Target: a bacterial copper chaperone, possibly one domain of a longer protein, numbered from the first residue shown: MEQIKMRINGMHCGKCVSSVETVLKAMPGVEVEKVEQGEAVIRRDPQAAPDEVIRDALAARGFDLVRSGG

Binder: the starting nanobody, also numbered sequentially along the chain shown: QVQLVESGGGLVQAGDSLTLSCAASGRTISGDAVGWFRQHPGKEREFVASIDPDDGDTYYADSVKGRFTISRDDVKNMVYLQMNSLKPEDTAVYYCAAFVLVSDDGPPPLKLYWGQGTQVTVSS

Co-folded model of the target and the binder:
């Protein structure tokens, strides 16, 4: 697993933060380390949870993944 | 397991309207995040519109705001995309998607289900 840091638009309240956390925790191969307003830090298996899968899952809930990386 | 089948695509002129439909079977999708994505030739699939299952809020890509409307009919297990004021830039294959978060019998993995896609072509 590798750690990645993500910038996420649309996270403006605590409810929005918990919504992002819920989506990420439901993803196979993802371990959530931290979710804050505008940012998430996770550990993920790149084969189970590639960037495009994470992006699409967040977009479906109205969250725009701006950048991810180590 | 869910199966998604899109319909309603076709060839239209700039300024026309189309309604895309997505029929879901094998699972009631009322509790799922559902949406539409599209893929322009030679490009990655991009987000178009979605409905949040918890509060029913809708989200749109900036390029389609004010022109496209997503809706669903939970009784018919259908998702719709109303596309108005179509532009040549809207030409793409449109995909229906369901994001299934919960299983009653086991761990709640997120599963992404995609339809086969329906072609929308907008000529100038």

Structures and outcomes alike are computed; no effect described here has been measured in an experiment.

## Trial 1: S50N, D52S and D54L

S50N, D52S and D54L together, binder against the target: a predicted regression from the incumbent, which here is the starting design. All three positions lie in CDR2. In the incumbent, the side chain of S50 hydrogen-bonds to the backbone of the target's A60 and rests against that residue, D54 forms a salt bridge with the target's R61, and D52 only grazes R61. The model cannot place the variant reliably, so its new contacts are unknown. A likely factor is charge: two acidic side chains near a target arginine are gone. The trial cannot divide the loss among the three replacements, and the starting design remains the incumbent.

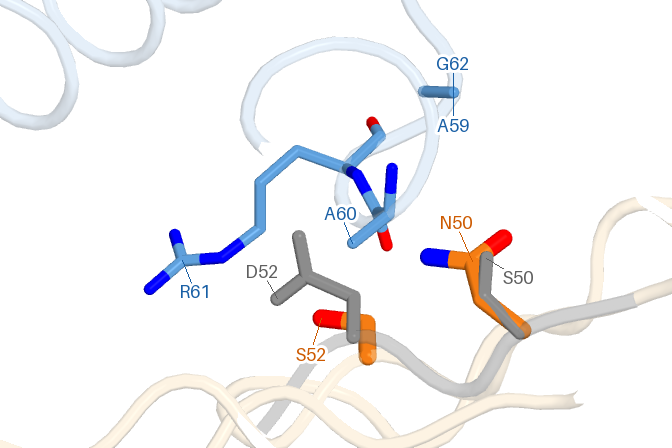
The replacements S50N and D52S near the target's A59, A60, R61 and G62, laid onto the earlier design's pose, with the old side chains in gray, the new ones in orange and the target's residues in blue. The close-ups each come from a single predicted structure, whose polar contacts are dashed; the text goes by what most predictions agree on, which may be fewer bonds.

## Trial 2: D52Y, F99R and L110F

By the model's reckoning, the variant carrying D52Y, F99R and L110F is a weaker binder than the incumbent. F99 and L110 belong to CDR3. In the incumbent, F99 lies against the target's D56, A57 and A60, while L110 covers A26 and M27 and shares a backbone-to-backbone hydrogen bond with A26. The variant has no dependable predicted pose. Arginine at 99 puts a long, charged chain where an aromatic ring had met two alanines, which may suit that surface poorly. With three changes made at once, this remains a suspicion, and the incumbent stays.

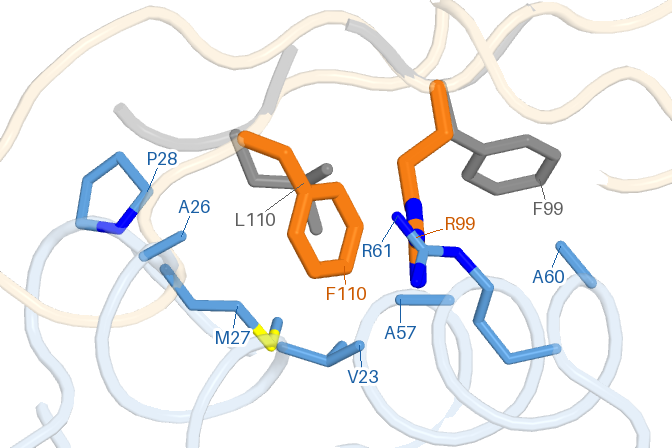
The replacements F99R and L110F near the target's V23, A26, M27, P28, A57, A60 and R61, laid onto the earlier design's pose.

## Trial 3: Y59L

For the Y59L variant, predicted affinity for the target falls relative to the incumbent. Y59, in CDR2, packs against the target's R61 and G62. Leucine is also sizeable and hydrophobic, but it has neither an aromatic ring nor a hydroxyl group. That difference probably matters beside an arginine, whose flat, charged end often pairs well with an aromatic ring. The variant's own contacts cannot be read with any confidence. Because this is a single replacement, the predicted loss belongs to position 59 alone. Y59 is kept.

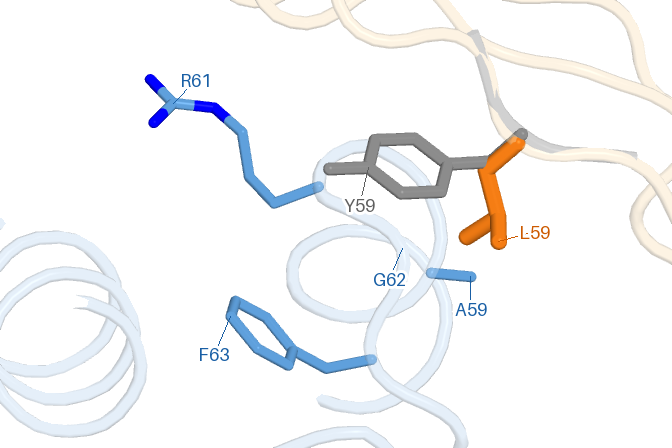
The replacement Y59L near the target's A59, R61, G62 and F63, laid onto the earlier design's pose.

## Trial 4: A33V, D52N and L110F

A33V, D52N and L110F together, binder against the target: a regression from the incumbent, as modelled. A33, in CDR1, is a small residue packed on the target's R61. D52N keeps the approximate size of the aspartate but removes its negative charge, and L110F puts a bulky ring where leucine had covered the target's A26 and M27. The lost charge near R61 is one plausible cause. No trustworthy pose is available to show which contacts survive, and the three effects cannot be separated. The starting design is still the incumbent.

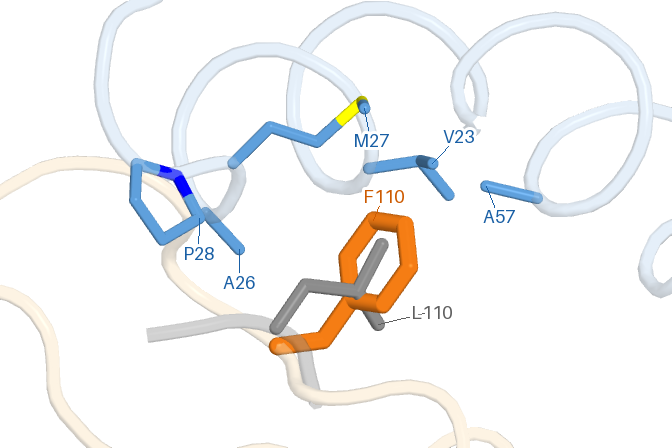
The replacement L110F near the target's V23, A26, M27, P28 and A57, laid onto the earlier design's pose.

## Trial 5: P108S and P109V

By the model's reckoning, the variant carrying P108S and P109V is a far stronger binder than the incumbent. Both residues sit in CDR3, in a run of three prolines. Direct contacts change little: V109 still packs on the target's P28, as P109 did, and S108 makes only slight contact with K25 and A26, where P108 touched A26. Elsewhere, the side chain of S50 gains a hydrogen bond to the backbone of the target's A59. Replacing two rigid prolines may let the loop settle more easily, though the contacts do not prove it. The pair is carried forward together, with no way to rank its members.

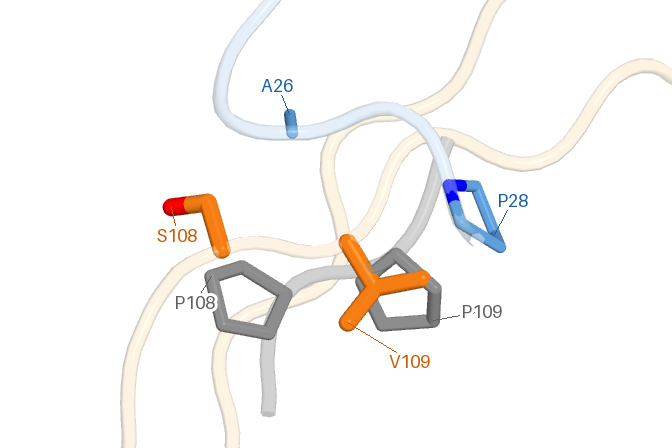
The replacements P108S and P109V near the target's A26 and P28.

## Trial 6: L112I

For the L112I variant, predicted affinity for the target rises relative to the incumbent. Position 112 lies near the end of CDR3, where leucine only brushes the target's V53. Isoleucine does the same. The two side chains have the same atoms in a different arrangement, so the gain may reflect a subtle difference in shape, but the listed contacts do not explain it. As a single replacement, L112I earns the predicted improvement by itself, and it joins P108S and P109V in the new incumbent.

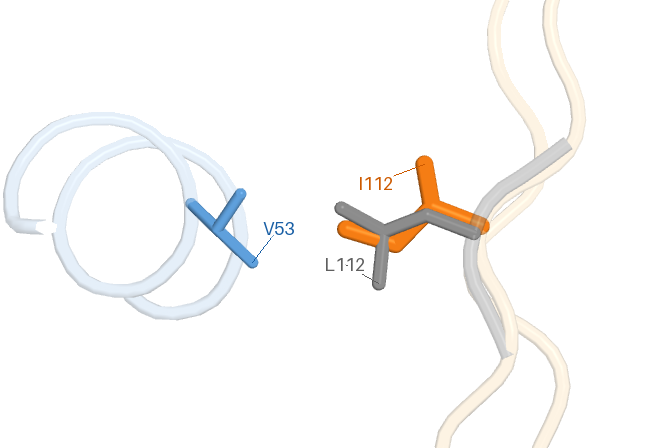
The replacement L112I near the target's V53.

## Trial 7: K111S

K111S, binder against the target: no predicted change from the incumbent, to within a small margin. K111 is in CDR3, between two residues that do touch the target, yet its own side chain has no lasting contact there. Neither does the serine that replaces it. Exchanging a long, positively charged chain for a short, neutral one therefore disturbs nothing visible at the interface, which fits the level result. With no gain to justify a change, K111 stays.

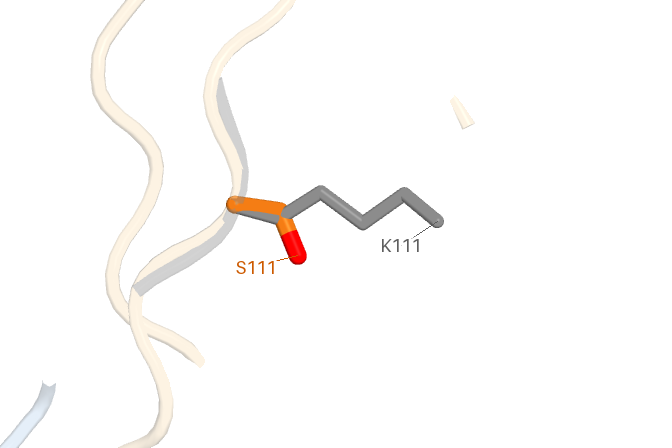
The replacement K111S, with no target residue close enough to be drawn.

## Trial 8: A33P and L110F

By the model's reckoning, the variant carrying A33P and L110F is a far weaker binder than the incumbent. Before the change, A33 packs on the target's R61, while L110 packs on A26 and keeps its backbone-to-backbone hydrogen bond with that residue. Neither new side chain has a pose that can be relied on. Proline at 33 restricts the backbone of CDR1, which may disturb the small contact there. L110F appears in earlier losing sets too, but always in company, so its own share is still unsettled. The incumbent is unchanged.

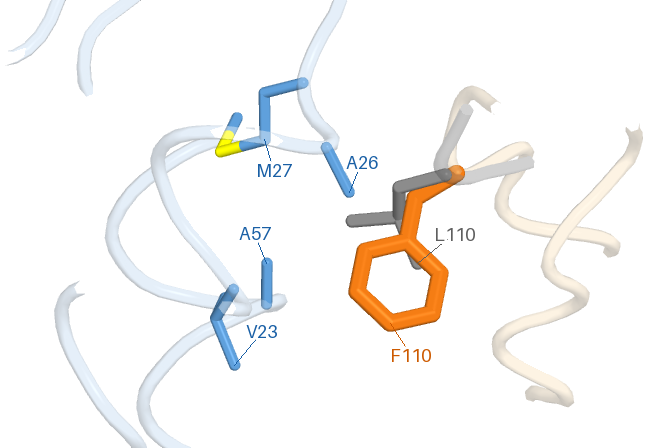
The replacement L110F near the target's V23, A26, M27 and A57.

## Trial 9: D54S and L101Q

For the variant carrying D54S and L101Q, predicted affinity for the target falls far below that of the incumbent. Here the modelled contacts can be compared. D54 loses its salt bridge with the target's R61, and S54 merely grazes that residue. In CDR3, L101 lightly touches T22, A26 and R61, whereas Q101 reaches only A26. A33 also lets go of R61, while the binder's W114 gains packing on D56. The likeliest reason is the missing negative charge opposite R61, though L101Q may contribute. Both original residues remain.

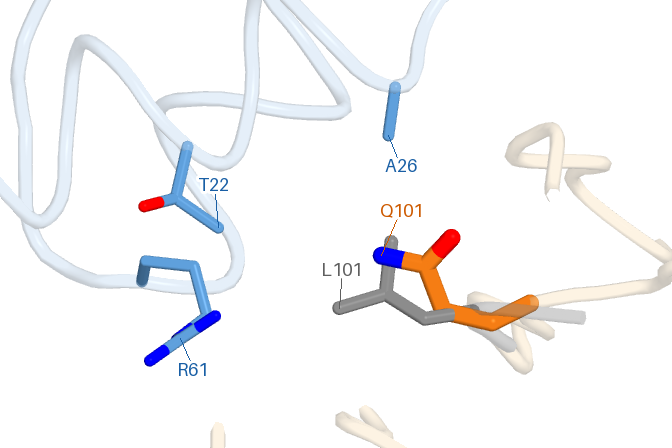
The replacement L101Q near the target's T22, A26 and R61.

## Trial 10: D52G, Y59F and F99Y

D52G, Y59F and F99Y together, binder against the target: a large predicted regression from the incumbent. Two of these replacements look gentle, since Y59F removes a hydroxyl group and F99Y adds one, each preserving the ring. In the incumbent, Y59 packs on the target's R61 and G62, and F99 on D56, A57 and A60. D52G is more drastic, removing a whole acidic side chain near R61, and that may be part of the cause. The model gives no firm pose, so the blame stays shared and the incumbent stands.

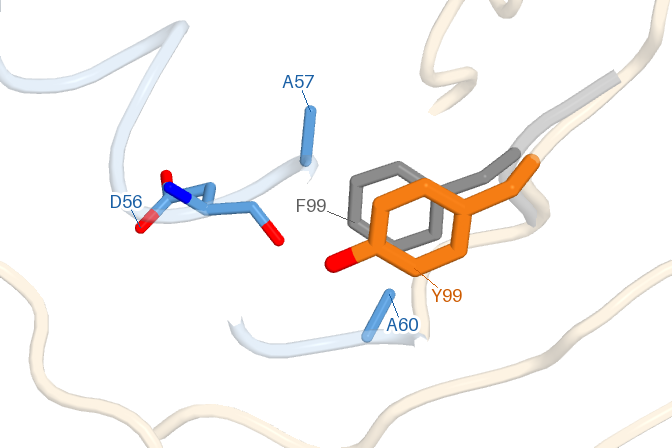
The replacement F99Y near the target's D56, A57 and A60, laid onto the earlier design's pose.

## Trial 11: S50N and L110P

By the model's reckoning, the variant carrying S50N and L110P is a far weaker binder than the incumbent. The side chain of S50 now hydrogen-bonds to the backbone of both A59 and A60 of the target, and L110 joins A26 through packing and a backbone-to-backbone hydrogen bond. Proline's rigid ring constrains the chain at just the point where the binder's backbone meets the target's, a probable source of trouble. The variant's contacts are too uncertain to confirm this, and S50N could also be costly. Neither replacement is kept.

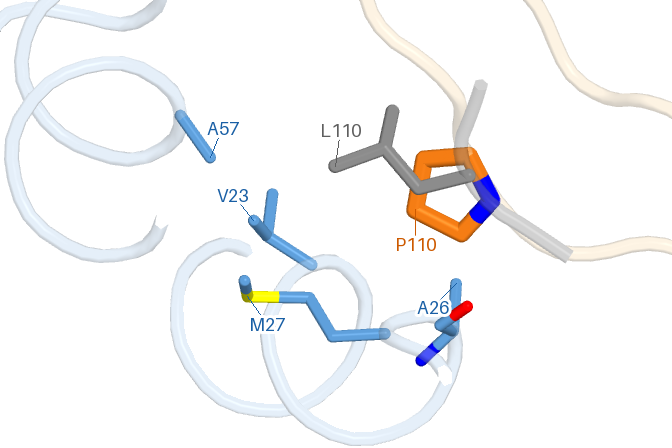
The replacement L110P near the target's V23, A26, M27 and A57, laid onto the earlier design's pose.

## Trial 12: D104E, P107R and S108L

For the variant carrying D104E, P107R and S108L, predicted affinity for the target rises relative to the incumbent. All three residues are in CDR3. Positions 104 and 107 have no steady contact with the target before or after. At 108, the serine introduced in trial 5 gives way to leucine, and light contact with K25 and A26 extends to T22. The larger hydrophobic side chain may cover a little more of the target's helix, but no single-replacement variant isolates its effect. All three replacements enter the new incumbent.

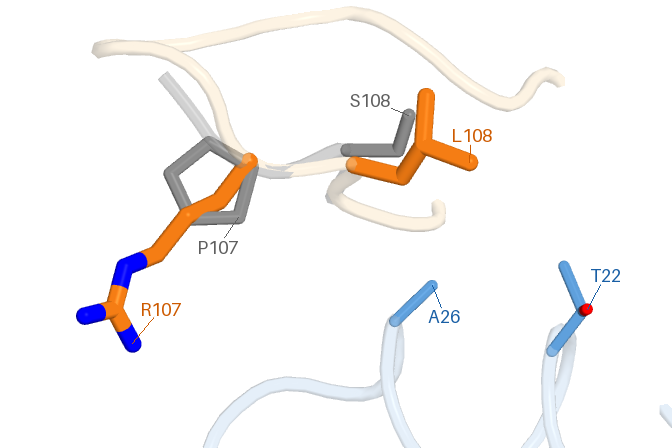
The replacements P107R and S108L near the target's T22 and A26.

## Trial 13: A33S, D52W and L101E

A33S, D52W and L101E together, binder against the target: a large regression from the incumbent, as predicted. In the incumbent, A33 packs on the target's A60 and R61, D52 grazes R61, and L101 lightly touches T22, A26 and R61. D52W exchanges a compact, negatively charged side chain for the bulkiest neutral one, a poor substitute beside an arginine if charge matters there. None of the new contacts can be assigned confidently, and the separate costs are unknown. The incumbent from trial 12 remains.

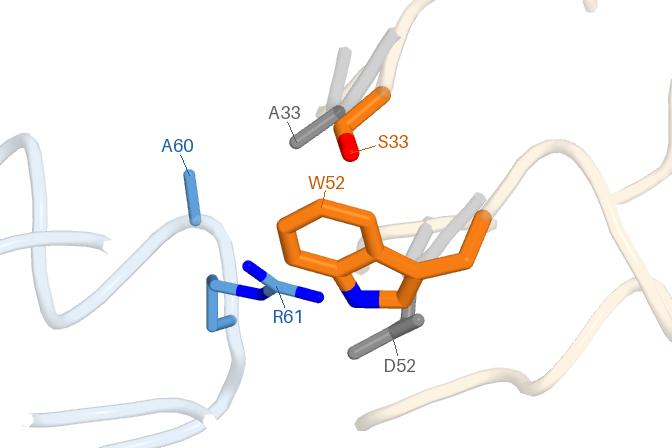
The replacements A33S and D52W near the target's A60 and R61.

## Trial 14: A33V and V34M

By the model's reckoning, the variant carrying A33V and V34M is about as good a binder as the incumbent. Both positions are in CDR1. V33 still packs on the target's A60 but no longer on R61, and residue 34 has no steady contact either way. Farther off, D54 loses its salt bridge with R61, P53 its packing there, and S50 its hydrogen bond to the backbone of A59. The binder's framework residue R45 gains a salt bridge with the target's D56. That new charge pairing may offset some losses, though the contacts alone do not predict a tie. The incumbent is retained.

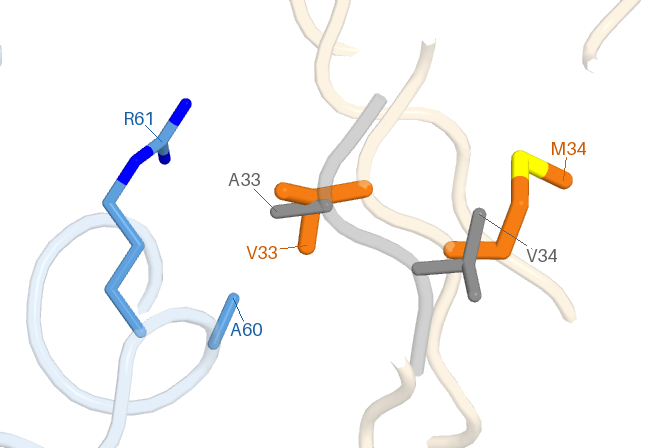
The replacements A33V and V34M near the target's A60 and R61.

## Trial 15: Y59Q

For the Y59Q variant, predicted affinity for the target falls relative to the incumbent. Q59 still packs on the target's G62 but gives up R61. R45 again gains a salt bridge with D56, which evidently does not rescue the prediction. Glutamine is polar and fairly long but not aromatic, so the missing ring beside R61 is a reasonable explanation, as it is for Y59L in trial 3. Again a lone replacement at 59 carries the predicted cost, and the tyrosine stays.

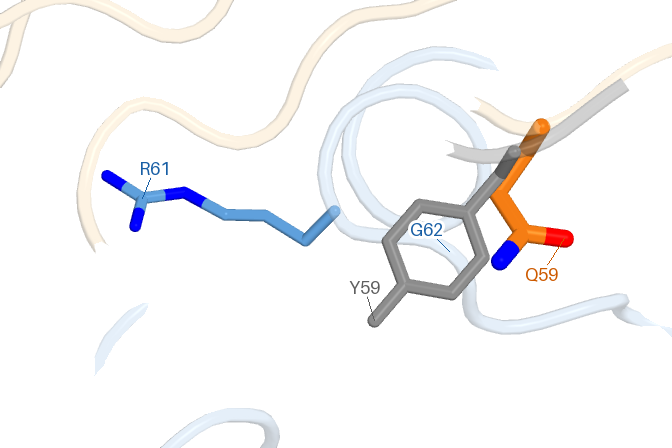
The replacement Y59Q near the target's R61 and G62.

## Trial 16: Y59S and L110I

Y59S and L110I together, binder against the target: a predicted regression from the incumbent. S59 barely reaches the target's G62 and loses R61 altogether. I110, by contrast, keeps the backbone-to-backbone hydrogen bond with A26, still packs there and adds V23. D52 gains a salt bridge with R61, while A33 loses its packing on that residue. Serine's small size probably leaves the space beside R61 poorly filled. The contacts make L110I look tolerable, but the pair does not test it alone. Both original residues stay.

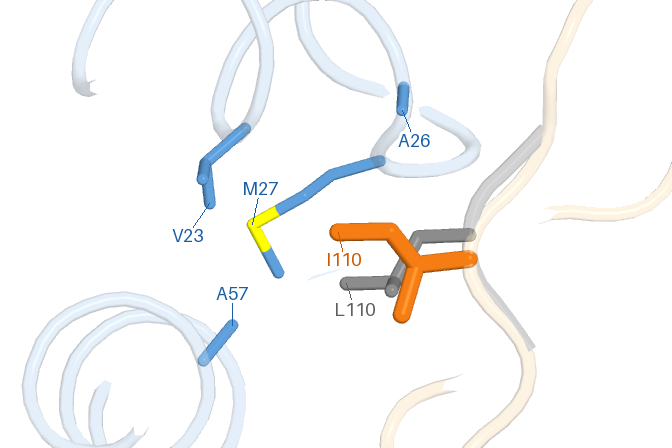
The replacement L110I near the target's V23, A26, M27 and A57.

## Trial 17: P53V and L110R

By the model's reckoning, the variant carrying P53V and L110R is a far weaker binder than the incumbent. P53, in CDR2, packs on the target's R61, and L110 packs on A26 beside their shared backbone hydrogen bond. Arginine at 110 brings a long, positively charged chain to a spot where a hydrophobic one meets an alanine, a likely mismatch. The model does not settle on a pose, and P53V may add its own penalty. The incumbent is unchanged.

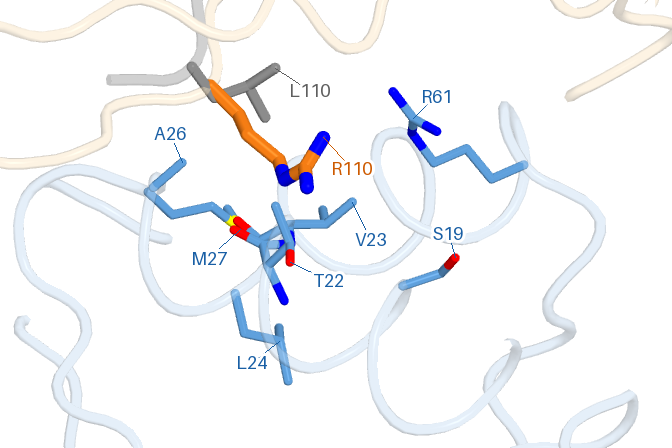
The replacement L110R near the target's S19, T22, V23, L24, A26, M27 and R61, laid onto the earlier design's pose.

## Trial 18: L110H

For the L110H variant, predicted affinity for the target falls far below that of the incumbent. This time position 110 changes alone, so the large predicted loss is its own. Histidine is polar where leucine is purely hydrophobic, and it probably makes a poor partner for the target's A26. Whether the backbone hydrogen bond survives cannot be said, because the variant's placement is uncertain. L110 stays.

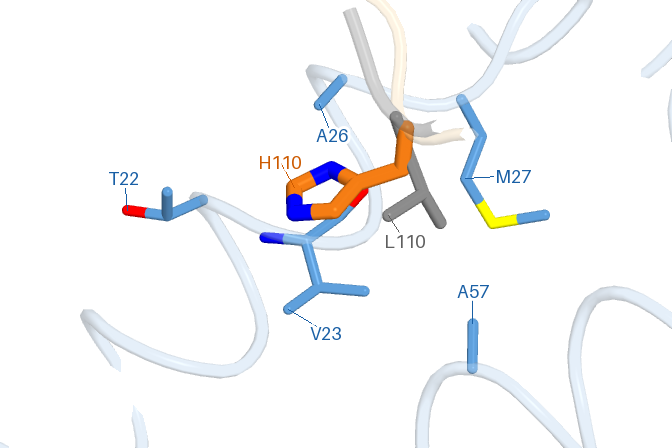
The replacement L110H near the target's T22, V23, A26, M27 and A57, laid onto the earlier design's pose.

## What this target wants from a binder

The best design overall is the incumbent set in trial 12. It carries D104E, P107R, P108L, P109V and L112I relative to the start, and is predicted to bind far more strongly, through an interface modelled with moderate confidence: QVQLVESGGGLVQAGDSLTLSCAASGRTISGDAVGWFRQHPGKEREFVASIDPDDGDTYYADSVKGRFTISRDDVKNMVYLQMNSLKPEDTAVYYCAAFVLVSEDGRLVLKIYWGQGTQVTVSS

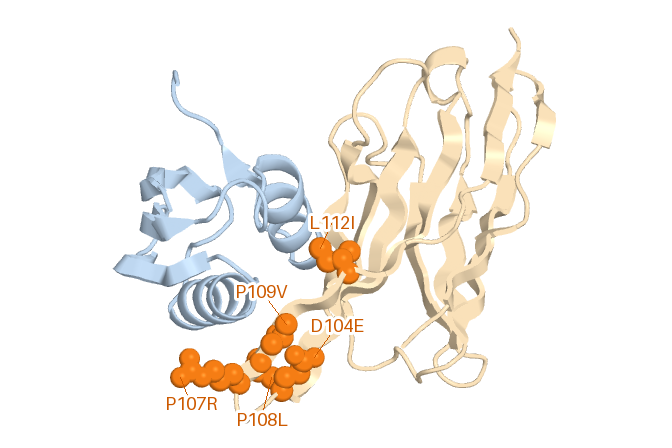
The whole final complex, with the target in pale blue, the binder in pale orange and the side chains that differ from the start as orange spheres.

The predictions favor a binder that answers two features of this target: small, hydrophobic helix surface around A26, A57, A59 and A60, and the positive charge of R61.

Position 59 should hold tyrosine. Leucine and glutamine each cost predicted affinity on their own, and serine and phenylalanine appear only in losing sets. Position 110 calls for a hydrophobic side chain of leucine's size, packed on A26 with the backbone hydrogen bond intact. Histidine alone is heavily penalized; arginine, proline and phenylalanine fare badly only in company, and isoleucine keeps the contacts but remains unproven.

Near R61, acidic residues look worth keeping at 54 and probably 52, since every set that removes either one loses, though neither is tested alone. The same caution applies to serine at 50, phenylalanine at 99, leucine at 101 and proline at 53. Position 33 seems to want a small side chain; valine is tolerated in one pair, while proline and serine occur only in sets that do much worse.

The predicted gains all come from CDR3, at positions with light contact or none, apart from 109, which packs on P28. There, relieving the run of prolines and adding modest hydrophobic side chains is favored, though only L112I is credited individually. Framework residues F37, E44 and F47 also meet the target, at D56, R55 and A59, but no trial changes them, so their importance is inferred from contacts alone. What to avoid, above all, is polarity at 110, loss of the ring at 59 and, more tentatively, loss of negative charge facing R61.